The target was a FAS1 domain-containing protein from Chlamydiia, possibly a single domain of it, with the sequence: MKYAKLLGSTLAASLALSFASLQALEVMEGTHTKDVKNTGMHTKDAFVKSDVIKIIKDNPDLSTLGTLIQTANLQTILAGTGPFTIFAPTNEAFEKLGKDKLNDLMKPENKDKLIQILTYHIVPGNVMAKDVKTEEVKTINGKVLDIKVDGTTVTVDGAKVVKTDHVGTNGVVHVIDKVLIP

The starting design was a 94-residue minibinder: SLDEPSFEVDINYSKDGKIDSRQMTLRLPEGRYLMLIWFNGNLHEVYRDKDGKQYSRARKVSEEEMLELLKKGFELMKKLAEENNIELRVRVSQ

Computed backbone of the complex, before any changes:
Amino acid sequence: MKYAKLLGSTLAASLALSFASLQALEVMEGTHTKDVKNTGMHTKDAFVKSDVIKIIKDNPDLSTLGTLIQTANLQTILAGTGPFTIFAPTNEAFEKLGKDKLNDLMKPENKDKLIQILTYHIVPGNVMAKDVKTEEVKTINGKVLDIKVDGTTVTVDGAKVVKTDHVGTNGVVHVIDKVLIP
Amino acid sequence: SLDEPSFEVDINYSKDGKIDSRQMTLRLPEGRYLMLIWFNGNLHEVYRDKDGKQYSRARKVSEEEMLELLKKGFELMKKLAEENNIELRVRVSQ
């Protein structure tokens, strides 16, 4: 019902993304870089909120994922407004995958495969632990994750969710115990 | 945590051509949002209502279809943003 109507107006999106809009965006890109003078919050001494990338980078148990996101150049997408839900495998989960497989994914010729694997861990939208239910959800790479709730245990494609609700400015990170392979 | 109203368009692409993403998110009062993301051939449409229920779908679309659908989504979001006094921000990343 409601979201079916959301698709009715792409003309204006094309104006934002058209040749003329791309020219305007290029101009804004040039000014953007500066500015960080950011008025804002300036208050750097204030509470600084983290996007999902910083949450991953600042968690030592997720450092392998952080490296792979950078290798795949996915940081630019994940710095976007989102919201995004990320199912983040631990370093231990990558160890279960195996050193040979992990090294293979980091080879430049396998970058497309790495992107497909990593984007299988990203769901558009904000899915908090309190809202999770048994269902299939589409990941950003277009393939389906199977979420199952059994009592207090939540799994995604059989990977157990071990920590939930690391909330950032543009999404949420849930920690899982296995790497998801599409 | 993302309850502040905003309207943002993010365009992301890599120099090697392996990443091409166009994202559009309108955050409305009461925790609602509308979201369109196109990434490498897949268009995602997400809506969250005031009760926290989320509706989503994804499908593979051509670049021509993607541009047409993104145009329509932007027009809707712009109209809603104007009705709610929300300013557009655009970011481009490479």

The binder's sheet lay across target loop residues G80 to P83 and a largely hydrophobic surface including I77, P124 and I140, with the target's charged K111 and D112 at one edge. All complexes were modeled, so the structures and binding outcomes were predictions rather than measurements. Each candidate was made from, and compared with, the best binder so far, called the parent sequence.

The first candidate combined F to L at position 39, R to E at 48 and L to I at 76, and its predicted affinity was far lower. Binder F39 had rested against target I77, T119 and I140, whereas leucine met L74 and I115 in a different binding orientation. The other edited positions scarcely reached the target, making the lost ring a plausible, though unisolated, cause.

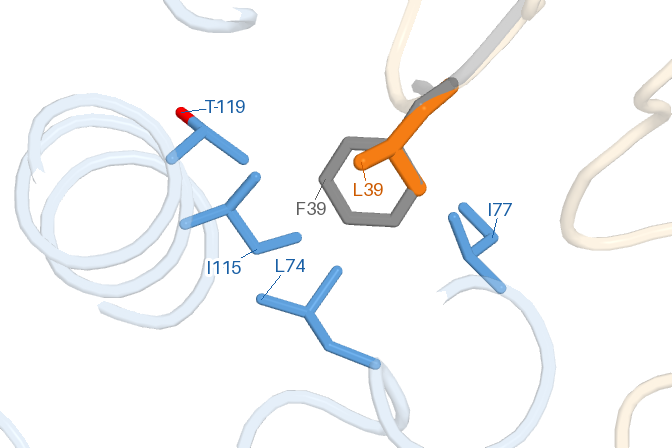
F to L at binder position 39, with the old side chain gray, the new one orange, and target L74, I77, I115 and T119 blue. Dashes in these pictures mark polar contacts in a single prediction; the text follows the consensus of the predictions, so the two can differ.

T to N at position 25, K to V at 71 and L to H at 76 left predicted affinity about the same. Binder N25 exchanged a hydrogen bond to the target's G82 backbone for one to T81, so the polar link to this loop survived. Binder V71 met target A20 and L25 without net benefit.

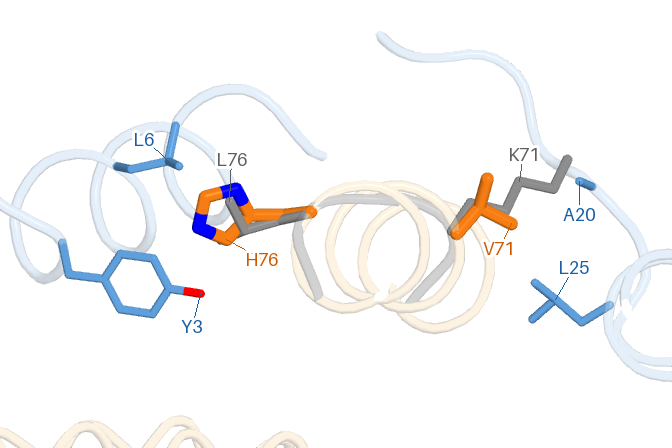
K to V at binder position 71 and L to H at 76, with target Y3, L6, A20 and L25.

The predicted effect of L to V at position 2, N to R at 12 and H to F at 44 was negative. Hydrogen bonds from binder N12 and H44 to the backbone of target T76 and I140, respectively, disappeared, and the binder sat differently. Phenylalanine still touched target I140, but its ring lacked histidine's hydrogen-bonding nitrogens.

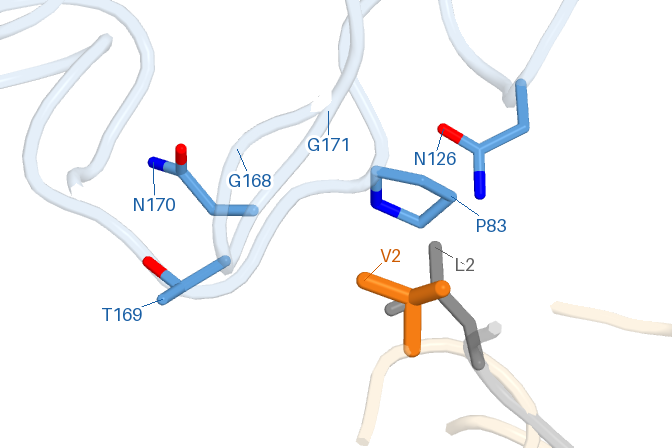
L to V at binder position 2, with target P83, N126, T169 and N170.

H to W at position 44, V to H at 46 and R to L at 91 were expected to hurt greatly. In a rearranged complex, the bulkier tryptophan lost histidine's contact with target P124 and its bond to I140. Binder L91 could not replace arginine's hydrogen bonds to target A79 and T81. Either loss may have mattered.

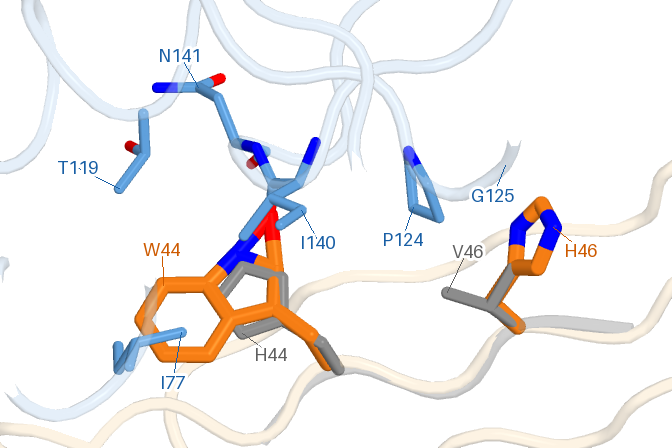
H to W at binder position 44 and V to H at 46, with target T119, P124 and I140.

E to Q at position 8, L to V at 67 and E to K at 75 had a neutral predicted effect. Glutamine preserved the hydrogen bond to target T81, suggesting that this contact needed no charge. The two helix positions remained peripheral.

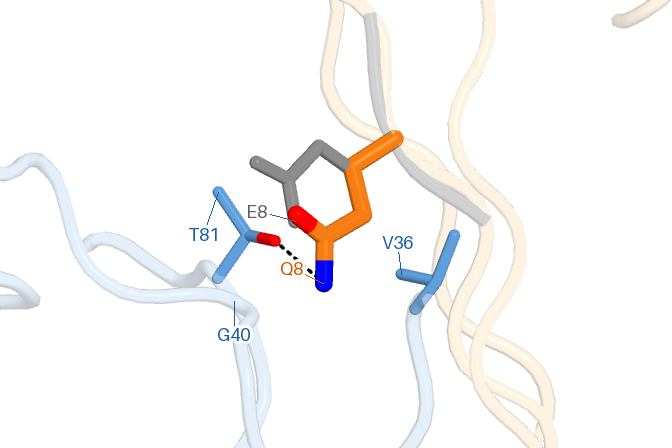
E to Q at binder position 8, with target V36, G40 and T81.

Predicted affinity barely moved with M to Q at position 24, A to S at 58 and V to I at 90. Serine retained alanine's main-chain hydrogen bond and packing with target K138. Binder I90 gained contacts with target L22, L25 and V36, perhaps offset by the loss of binder D16's salt bridge to target K111.

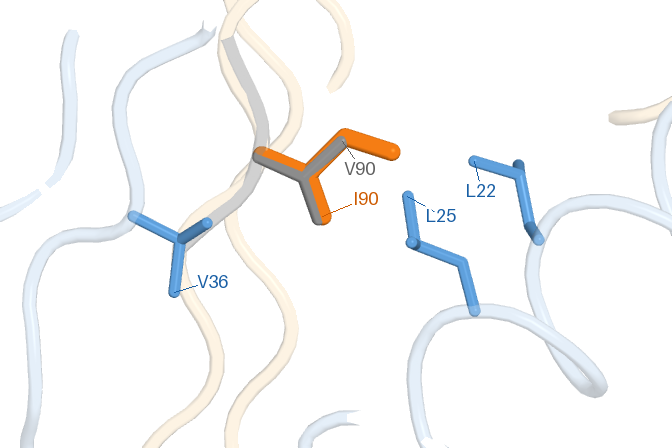
V to I at binder position 90, with target L22, L25 and V36.

A candidate carrying L to H at position 2, Y to T at 33 and N to Q at 42 had lower predicted affinity. Binder Y33 had covered target P83, G125 and N126 and bonded to the N126 backbone, all of which the short threonine gave up. Binder H2 only grazed target T169, while binder Q42 kept the bond to target N141. Losing tyrosine was a likely contributor.

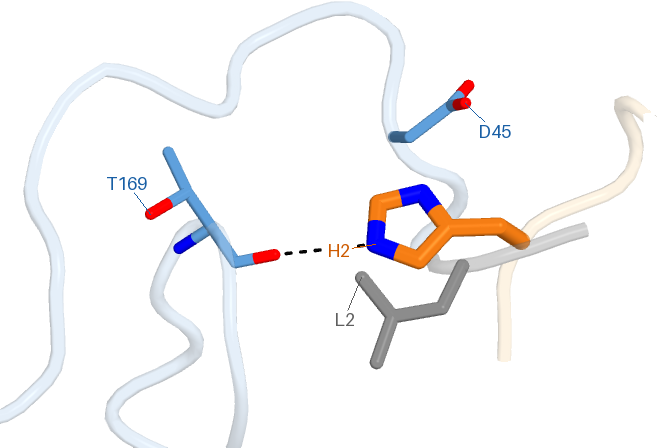
L to H at binder position 2, with target D45 and T169.

L to F at position 2, H to Q at 44 and E to Y at 68 were together expected to hurt. Phenylalanine added contacts with target N126 and G171, but the binder adopted another orientation. Glutamine still bonded to the target's I140 backbone without packing against that residue, hinting that hydrogen bonding alone did not replace histidine.

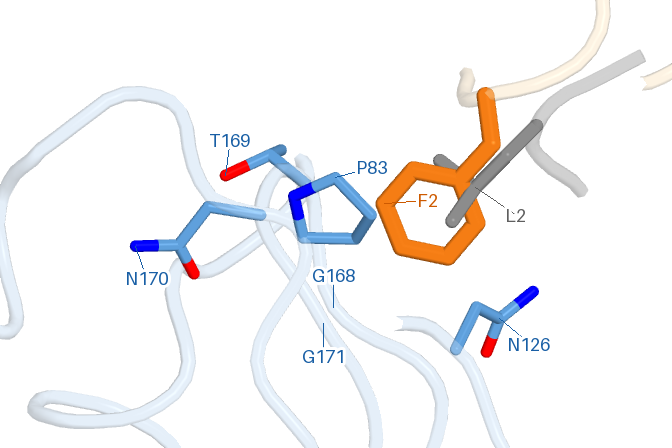
L to F at binder position 2, with target N126, T169, N170 and G171.

With I to L at position 37, E to Y at 63 and L to M at 70, predicted affinity was higher. The flexible methionine settled against target L17, which leucine had only brushed. Binder L37 kept target F84 but lost P124 and I140, and binder Y63 made no lasting contact. These contacts did not clearly explain the gain. All three edits entered the parent sequence.

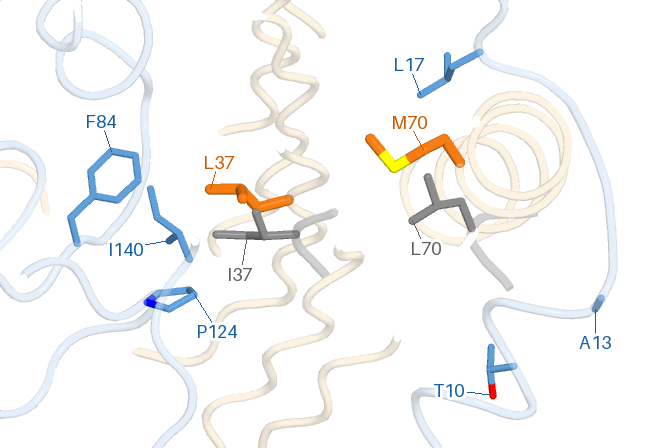
L to M at binder position 70 and I to L at 37, with target L17, F84, P124 and I140.

I to F at position 11, K to Q at 18 and Y to Q at 47 made little difference to predicted affinity. Binder Q18 lost lysine's salt bridge to target D112, and binder Q47 lost tyrosine's contact with target L7, suggesting that neither interaction was essential.

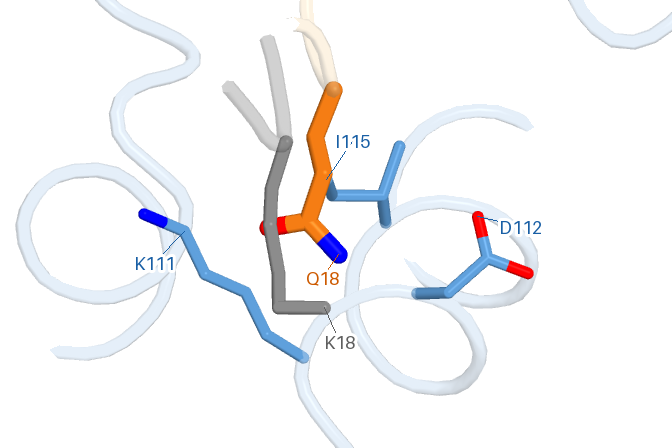
K to Q at binder position 18, with target K111, D112 and I115.

The predicted effect of I to E at position 11, R to Y at 22 and K to R at 71 was negligible. Glutamate gave up hydrophobic contact with target F19 and L22 and approached the like-charged E29. New contacts, including binder R71 against target S21, may have compensated.

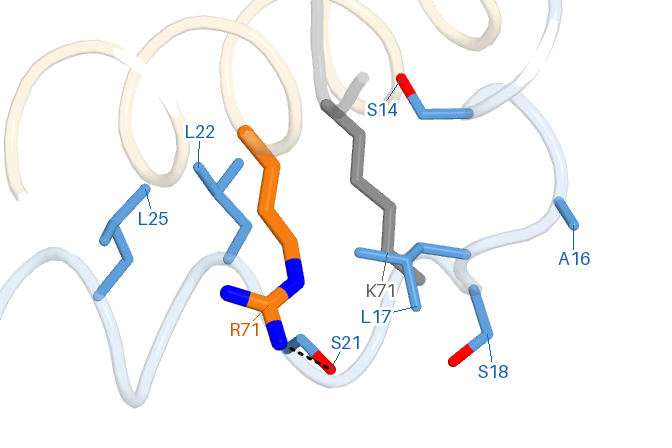
K to R at binder position 71, with target A16, L17 and S21.

N to Q at position 12, A to V at 58 and E to D at 68 were expected neither to help nor to hurt. Glutamine still bonded to target T76, and valine added target G142 to the existing K138 contact, consistent with modest changes in chemistry.

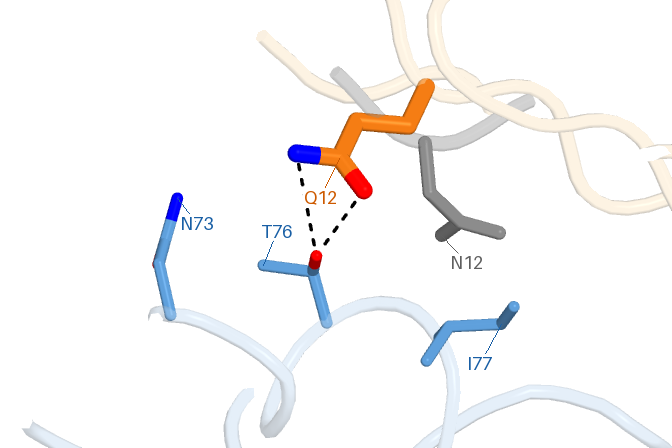
N to Q at binder position 12, with target N73, T76 and I77.

T to K at position 25, M to F at 70 and R to G at 91 had a strongly negative predicted effect. Lysine bonded to target T81 instead of the G82 backbone, phenylalanine lost methionine's packing against target L17, and glycine lost arginine's bond to target T81. Glycine may also have loosened its strand, although no edit was tested alone.

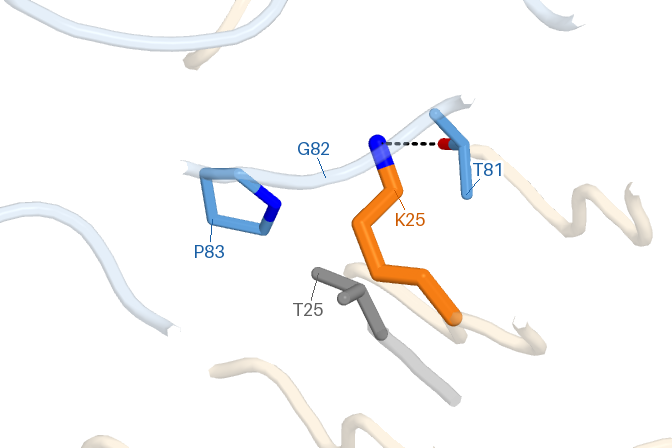
T to K at binder position 25, with target T81, G82 and P83.

After L to R at position 2, R to K at 57 and L to F at 69, predicted affinity was essentially unchanged. Binder R2 only skimmed target T169, where leucine had packed, and binder R91 lost its bond to target T81. Neither contact therefore seemed sufficient to explain the earlier declines.

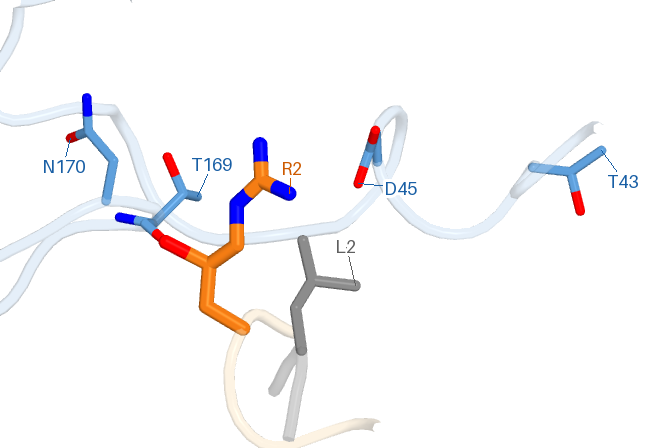
L to R at binder position 2, with target T169 and N170.

M to T at position 35, N to R at 40 and E to N at 45 were expected to help. Binder N40 had hardly reached the target, whereas the longer, positive arginine formed a salt bridge with target D112 and lay against I115. Binder T35 met target P83 in place of G82 and P124, and binder N45 gained target F19. The charge pairing was a plausible but unisolated explanation, and all three edits were kept.

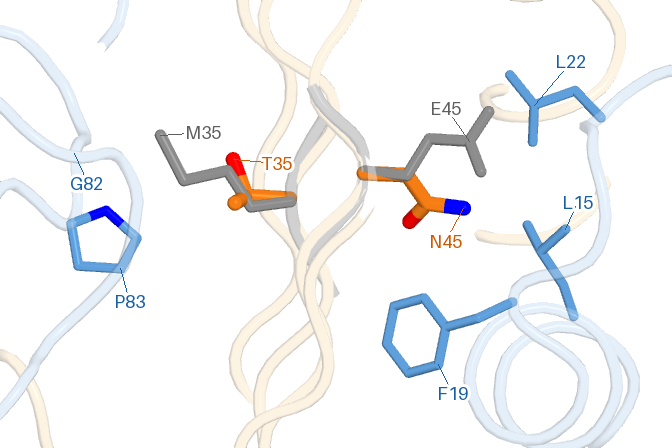
E to N at binder position 45 and M to T at 35, with target F19, G82 and P83.

This candidate was the best overall, with a confidently modeled interface and far higher predicted affinity than the starting design. It carried the new residues T35, L37, R40, N45, Y63 and M70: SLDEPSFEVDINYSKDGKIDSRQMTLRLPEGRYLTLLWFRGNLHNVYRDKDGKQYSRARKVSYEEMLELMKKGFELMKKLAEENNIELRVRVSQ

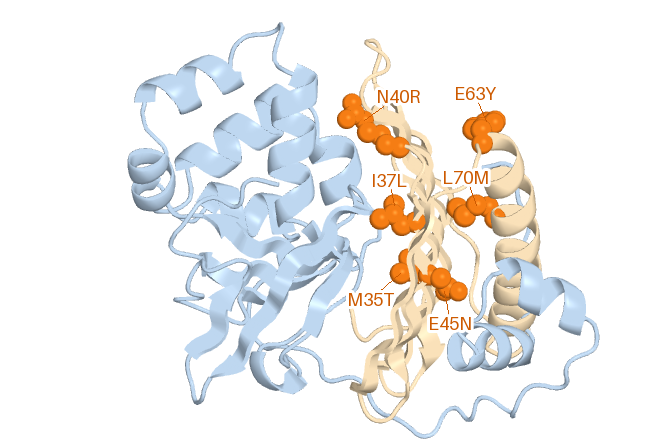
The final complex, with the target pale blue, the binder pale orange and side chains differing from the start as orange spheres.

Overall, the predictions favored a binder sheet that covered the target's hydrophobic surface while hydrogen bonding to the adjacent backbone. This meant an aromatic F39 against target I77, T119 and I140, an aliphatic residue at 37, and rings able both to pack and to bond: H44 at target P124 and I140, and Y33 at target N126. Polar side chains at binder positions 8, 10, 25 and 27 suited the target's T81 loop. The gains accompanied arginine at 40, facing target D112, and methionine at 70, although grouped edits left individual credit uncertain. The predictions disfavored candidates that shrank binder Y33 or F39, replaced H44, or put leucine or glycine at 91, while extra contacts at the periphery often brought no benefit.